Editing a minibinder against molybdopterin synthase

The target is the molybdopterin synthase catalytic subunit from Bacteroidota.

Target sequence: MTHQILLSETALSIDETYQYLQDPEAGGICLFVGTIRNKNQHKDVEHLTMEAYSAMAKKQMERIANEAATQWPIRKISVSHRTGKLEIGDIAVIIGVCSVHRAEAFKACEWLIDTLKQEVPIWKNEFYTDGSAWLVPHP

Starting binder sequence: DWSEYVDDLLEFVSSESFLEVIKEALRQRSGGSGSDDEITKEAEAIAASLKSQLKSGKKSGDHEKAFKKVMRSFKSAMGNSWLDF

Predicted structure:
Amino acid sequence: MTHQILLSETALSIDETYQYLQDPEAGGICLFVGTIRNKNQHKDVEHLTMEAYSAMAKKQMERIANEAATQWPIRKISVSHRTGKLEIGDIAVIIGVCSVHRAEAFKACEWLIDTLKQEVPIWKNEFYTDGSAWLVPHP
Amino acid sequence: DWSEYVDDLLEFVSSESFLEVIKEALRQRSGGSGSDDEITKEAEAIAASLKSQLKSGKKSGDHEKAFKKVMRSFKSAMGNSWLDF
């Protein structure tokens, strides 16, 4: 198993992830693309920032990729997360897995995003359009 | 190495940067209604609790369990619903 880990302030590329996952011995590729959506229950989100404890975040992204490969026979794993300012519709995270058979790719991909959410030190700050966040100090 | 990861996390949760991150999350959860003193006290209590859990895990040798529990608590406090669809 090989892996690719990316923590980036610039836009993530689905195509670059897909190209990395090309493997003549793999018959299944699973991609999870996490995008920024407007919350519709309380306040409309204008934008958000993604912050990370960067060196530790990369270590933990590598750890969970290695742990996924101990649970399922995976050929390649790509874990990419964006940091900095994001707007509605921007890609925040791409998880990619390739395997010989599709079942392992689905299982590992789901496990990876769930585990990343719980164990990797990346978090968000949301900014809303309703004025409560706009009335807080400007730099 | 789980011992290294616990040491990294202990350094993070003991930092002033971590305290400011938790204070801001608490302000957002309260809608700005909590006093600065109450927010600071709560943030300090959270940081102290997480720090204590990491130190206990180091002493008992349960590094992995302590790391995962503390990280999940931190992420829960920060709110991470943006990843769910």

All structures and outcomes here were computed rather than measured, so every statement about binding is a prediction.

1. The first candidate carried K68D and M71K in the binder's fourth helix. Lys68 had rested against target Glu119, close to the like-charged Arg63, while Met71 met target Glu119 and Pro121. The modelled interaction got much weaker than with the starting baseline. No reliable placement emerged, so the cause is uncertain, though putting charge into a nonpolar contact may have been costly.

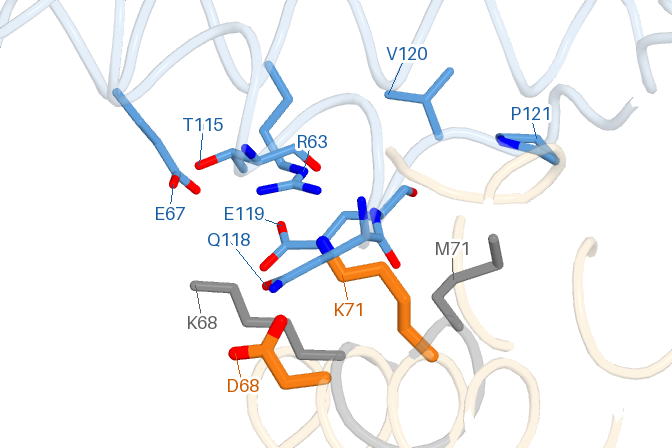
M71K and K68D overlaid on the earlier pose near target Arg63, Glu119 and Pro121, with old side chains gray, new ones orange and target residues blue. Dashes in these pictures mark polar contacts in a single prediction; a bond that most other predictions lack is treated as absent in the text.

2. Next came M71L, at the same contact with target Glu119 and Pro121, and W82N, in the binder's C-terminal tail, where Trp82 had only brushed target Lys124. The pair was predicted to destabilize the complex. Leu71 kept both partners, and Asn82 lightly touched target Lys117, Ile122 and Lys124. These contacts do not explain the loss.

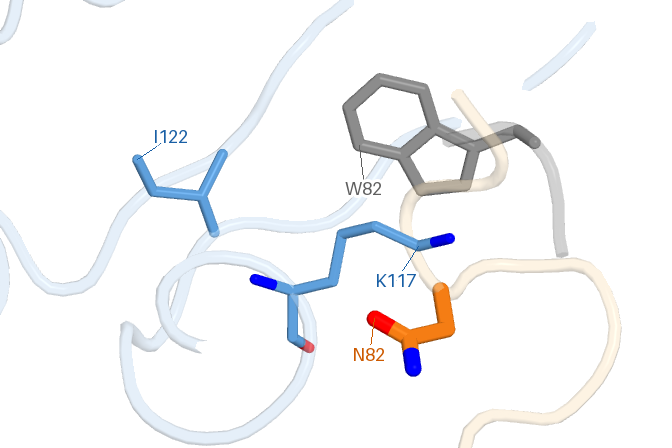
W82N near target Lys117 and Ile122, with the old binder overlaid on the new pose.

3. Y5D replaced a first-helix ring lying against target Gln60 and Arg63, while D84N neutralized a tail residue that grazed target Arg37 and Lys117. The modelled interaction weakened. Asp5 hydrogen-bonded to target Gln60 and formed a salt bridge with Lys59, but binder Asp8 lost its own bridge to that lysine. Asn84 stayed peripheral. Trading one bridge for another probably did not repay the lost ring.

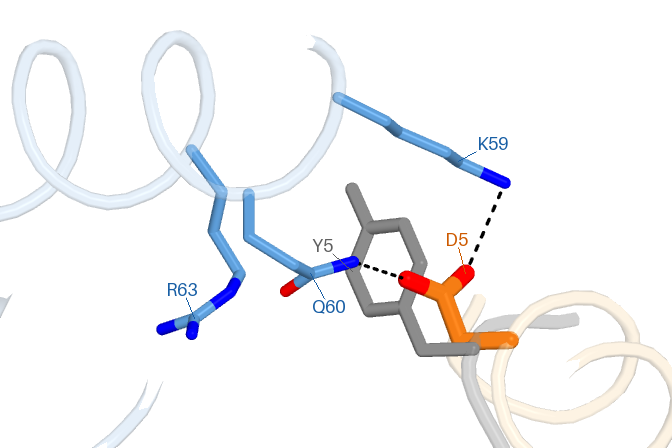
Y5D beside target Lys59, Gln60 and Arg63.

4. F12Y and M71W enlarged two binder residues: Phe12, against target Tyr53 and Trp123, and Met71, against target Glu119 and Pro121. This was predicted to destabilize the complex severely. The binder moved, leaving Tyr12 with only target Tyr53 and Trp71 with only target Pro121. One or both sites may lack room for extra bulk.

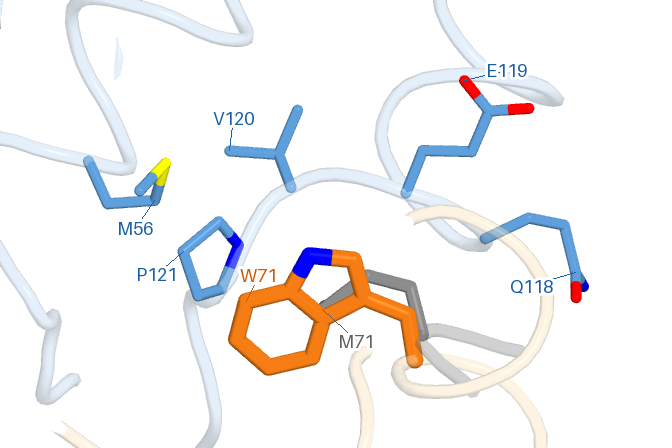
M71W among target Met56, Glu119, Val120 and Pro121.

5. This candidate combined Y5L, at the contact with target Gln60 and Arg63, and L83W, where the tail leaned on target Lys117. The modelled interaction came out weaker. Leu5 touched target Lys59 instead, and Trp83 lay against target Ile36, Met50, Ala92 and Lys124. The tryptophan's broader contact apparently could not offset losing the original partners.

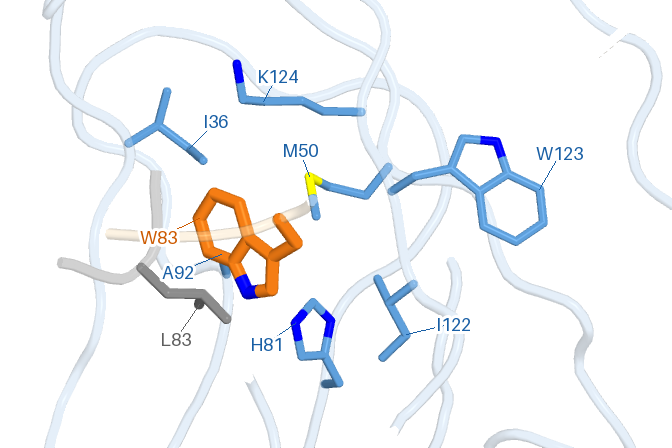
L83W near target Ile36, Met50, Ala92 and Lys124, with the old binder overlaid on the new pose.

6. F12M and F67D removed two binder rings, the first from target Tyr53 and Trp123, the second from target Met56 and Gln60. A large destabilization was predicted, and the binder found no dependable position. An aspartate facing methionine is a plausible liability, but the two edits cannot be separated.

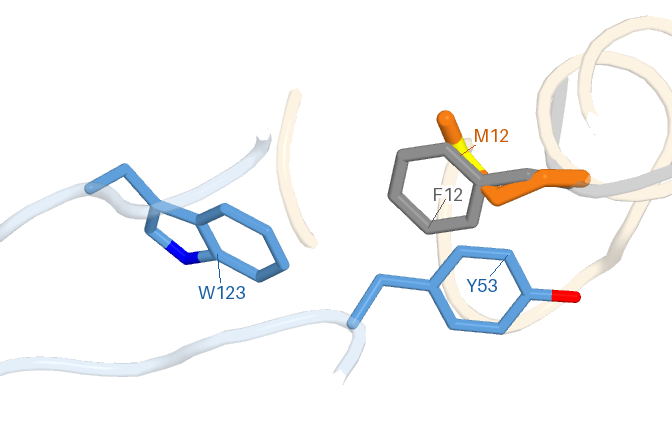
F12M overlaid on the earlier pose beside target Tyr53 and Trp123.

7. S17Q lengthened a second-helix residue with no consistent target contact, and D84G removed the side chain that skimmed target Arg37 and Lys117. Together they were predicted to stabilize the complex, and this candidate became the baseline. Gln17 just reached target Ala52, Tyr53 and Trp123, Gly84 made only light contacts, and binder Asn80 gained a hydrogen bond to target Gln41. Glutamine's reach or glycine's flexibility could have helped.

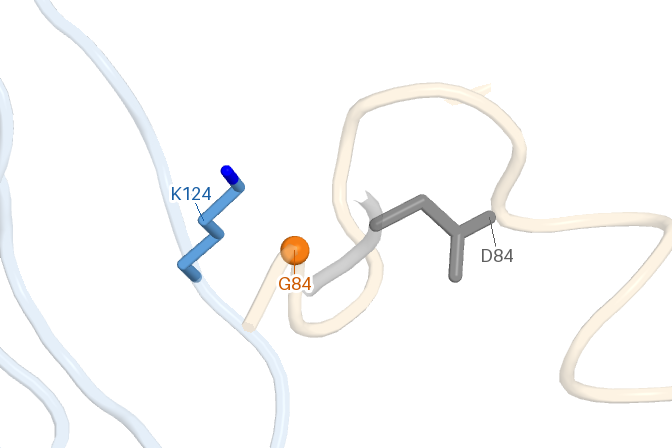
D84G near target Lys124, with the old binder overlaid on the new pose.

8. E4Y and D8Q removed two first-helix acids that both formed salt bridges with target Lys59; Asp8 also touched target Met56. Against the new baseline, the modelled interaction got weaker. Tyr4 lay along target Lys59 and Gln8 kept the Met56 contact, but both bridges were gone, suggesting that this lysine favors a negative partner.

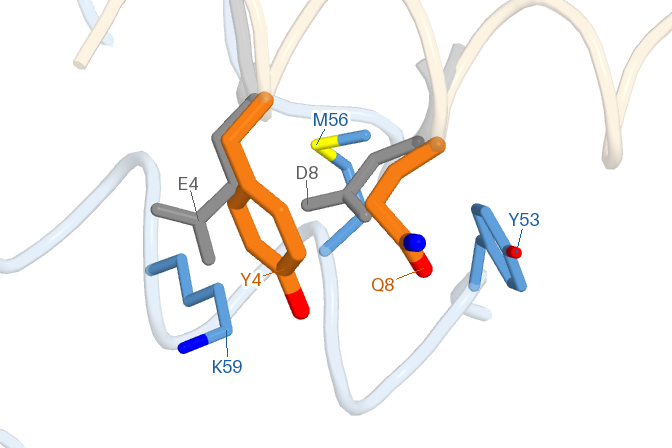
D8Q and E4Y near target Tyr53, Met56 and Lys59.

9. M71L returned, at the contact with target Glu119 and Pro121, alongside K75Y, whose lysine had rested on target Gln118. The edits were predicted to destabilize the complex. In a shifted pose, Leu71 lost target Pro121, while Tyr75 touched target Gln118 and Pro137 and hydrogen-bonded to the Val120 backbone. The binder's tail lost hydrogen bonds to target Gln41, Lys117 and Lys124, perhaps outweighing those gains.

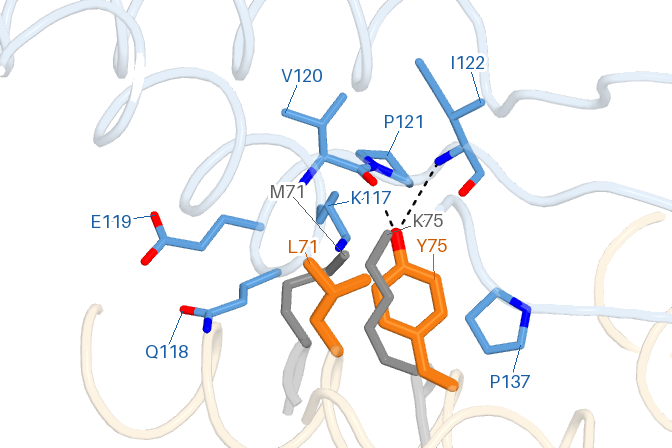
K75Y and M71L near target Gln118, Glu119, Val120, Pro121 and Pro137.

10. F67L shrank the residue against target Met56 and Gln60, and L83M changed one that now met target Met50, Lys117 and Ile122. The modelled interaction became far weaker. Met83 touched target His81, Leu116, Lys117 and Ile122, also forming a backbone hydrogen bond with the last. However, Leu67 reached only target Arg63, and binder Phe12 lost target Trp123. Disrupted helix packing seems the likelier cause.

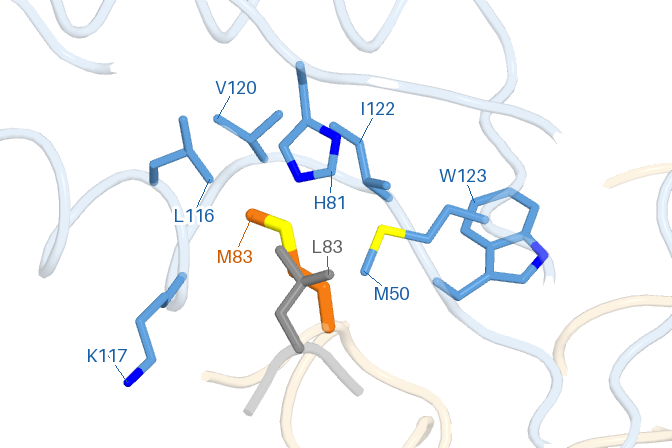
L83M among target Met50, His81, Leu116, Lys117 and Ile122.

11. V21A trimmed a second-helix residue touching target Trp123. It came with W82N, replacing a tryptophan that in this baseline contacted target Lys117 and Trp123 and hydrogen-bonded to the Lys117 backbone. This candidate was predicted to stabilize the complex and took over as the baseline. Both new residues still met target Trp123. Asn82 hydrogen-bonded with target Lys124, including its backbone, and binder Gln17 with the backbone of target Ala52, although two other tail hydrogen bonds disappeared. Smaller side chains may have let the binder settle around Trp123. Since W82N also appeared in candidate 2, its value may depend on the accompanying edits.

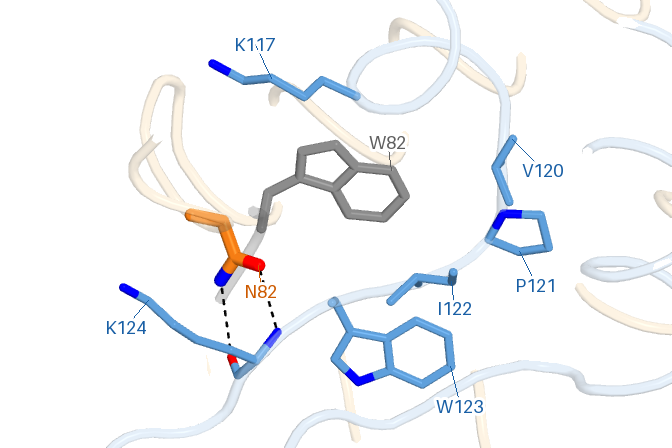
W82N near target Lys117, Trp123 and Lys124.

12. F67I and R72P altered the fourth helix, where Phe67 met target Met56 and Gln60 and Arg72 formed a salt bridge with target Glu119. The modelled interaction weakened sharply. The binder shifted, and neither new residue held a lasting contact. Besides the lost ring and charge, proline probably distorted the helix.

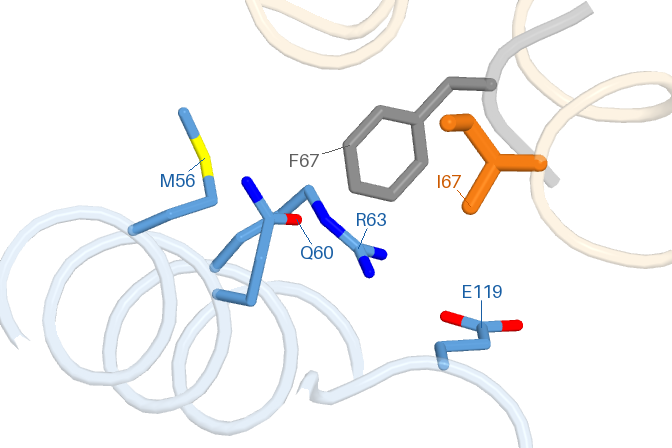
F67I near target Met56, Gln60, Arg63 and Glu119.

13. S15Y enlarged a loop residue at the edge of target Tyr53, and L83I reshaped the side chain touching target Met50, Lys117 and Trp123. The prediction was a strongly destabilized complex. The pose changed: Tyr15 found no regular partner, and Ile83 moved to target Asn40, Lys124, Glu126 and Val136. Branching nearer the backbone may fit leucine's site poorly, though the tyrosine could also have contributed.

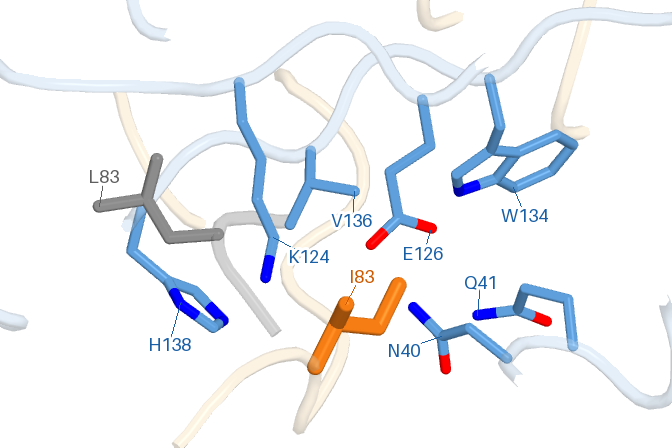
L83I near target Asn40, Lys124, Glu126 and Val136, with the old binder overlaid on the new pose.

14. F12I replaced the ring now touching target Tyr53, Pro121 and Trp123, while R72T removed the salt bridge to target Glu119. The modelled interaction got much weaker. With the binder displaced, Ile12 met target Tyr53 and Met56, and Thr72 only grazed target Gln118. Binder Ile12, Gln17 and Ala21 all missed target Trp123, suggesting that the phenylalanine had helped hold this cluster together.

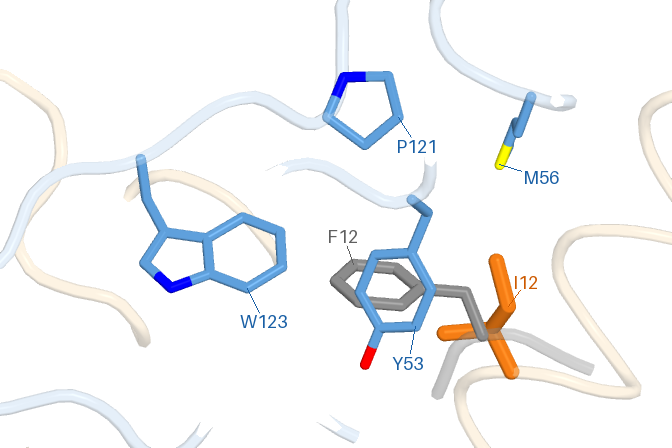
F12I among target Tyr53, Met56, Pro121 and Trp123.

15. M71S shortened the residue spanning target Glu119, Val120 and Pro121, and L83F put a ring where leucine met target Met50, Lys117 and Trp123. These edits were predicted to destabilize the complex. Ser71 retained only target Glu119, while Phe83 made just glancing contacts with target Lys117 and Ile122 through Lys124. Both sites seem to have lost close nonpolar packing.

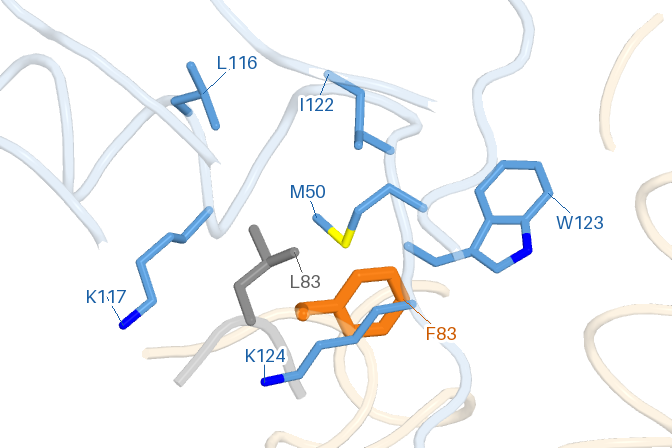
L83F near target Met50, Lys117, Ile122, Trp123 and Lys124.

16. S15D added charge at the fringe of target Tyr53. Its companion, K75Y, replaced a lysine that now lay along target Lys117 and Gln118 and hydrogen-bonded to the backbone of Lys117, Val120 and Ile122. The modelled interaction was far weaker. Tyr75 kept most of these contacts, lacking the bond to target Lys117, and Asp15 brushed target Pro139. The binder shifted, however, and its Asp8 lost target Met56 and Lys59, so the cost may have arisen at the first helix.

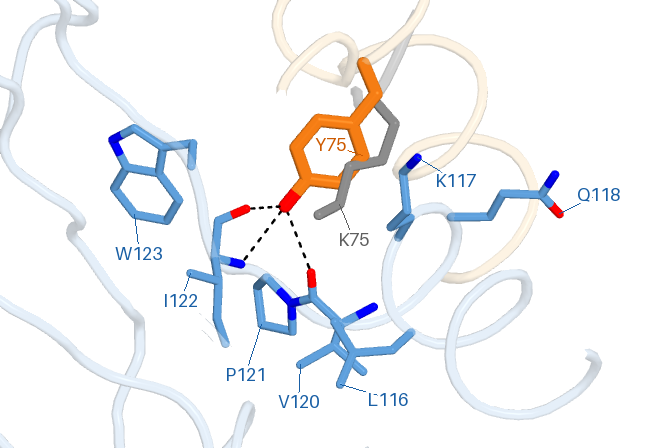
K75Y beside target Lys117, Gln118, Val120 and Ile122.

17. K69E reversed the charge of a fourth-helix residue with no sustained target contact, and K75H changed the lysine bonded to the backbone of target Lys117, Val120 and Ile122. The predicted stability was essentially unchanged, and the baseline was kept. Glu69 remained uninvolved, while His75 retained target Gln118 and the Val120 hydrogen bond. The lysine's full network therefore appeared dispensable, at least in this pairing.

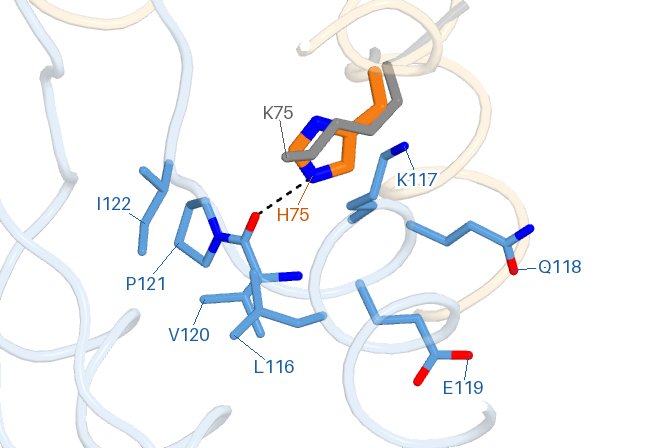
K75H beside target Lys117, Gln118, Val120 and Ile122.

18. F12I again removed the ring against target Tyr53, Pro121 and Trp123, this time with G84Y, where the glycine backbone had hydrogen-bonded to target Arg37. The pair was predicted to destabilize the complex greatly. Tyr84 touched target Ile36, Arg37, Leu48 and Lys124 and hydrogen-bonded to Glu126. Yet the binder shifted and Ile12 again met only target Tyr53 and Met56. The resemblance to candidate 14 points toward F12I, without isolating it.

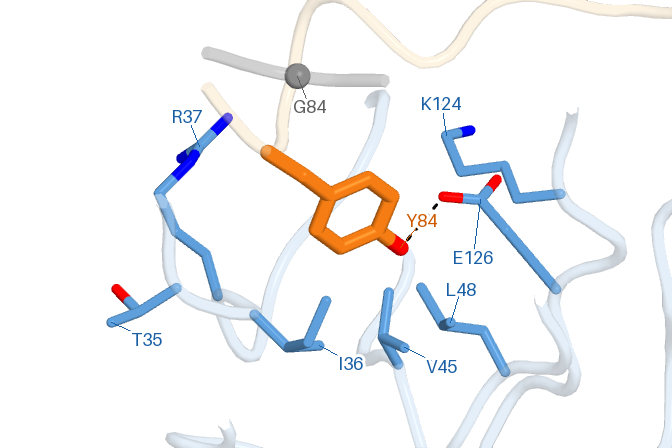
G84Y among target Ile36, Arg37, Leu48, Lys124 and Glu126.

The best design overall was candidate 11, carrying S17Q, V21A, W82N and D84G. Its interface was confidently predicted, and its modelled interaction was much stronger than that of the starting binder.

Final binder sequence: DWSEYVDDLLEFVSSEQFLEAIKEALRQRSGGSGSDDEITKEAEAIAASLKSQLKSGKKSGDHEKAFKKVMRSFKSAMGNSNLGF

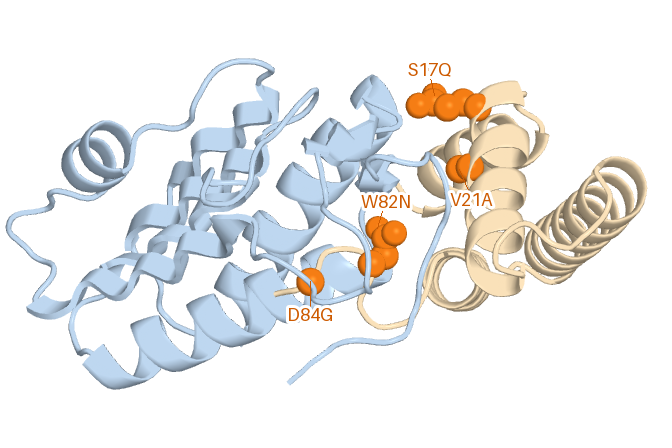
The whole final complex, with the target pale blue, the binder pale orange and side chains differing from the start shown as orange spheres.

Because edits always came in pairs, individual preferences remain inferences. The predictions favored a nonpolar core: binder Phe12 against target Tyr53, Pro121 and Trp123, binder Phe67 against target Met56 and Gln60, and a flexible Met71 across target Glu119 to Pro121. Every candidate that changed either phenylalanine had a much weaker modelled interaction. Binder Phe74 and Met78, both untested, also covered target Trp123.

Around that core, the predictions favored binder Tyr5 against target Gln60 and Arg63, acids at positions 4 and 8 facing target Lys59, and Arg72 opposite target Glu119. Glutamine at 17 and a small residue at 21 suited the edge of target Trp123, and position 75 tolerated histidine as well as lysine. In the tail, the favored combination was Asn82, Leu83 and Gly84, which made hydrogen bonds to target Lys124 and Arg37, with the unedited Phe85 against target Phe32, Val93 and Ile113.

The predictions argued against putting charge or extra bulk in the core, shrinking its side chains, placing proline in the fourth helix, and gaining tail contacts at the expense of the helices' fit.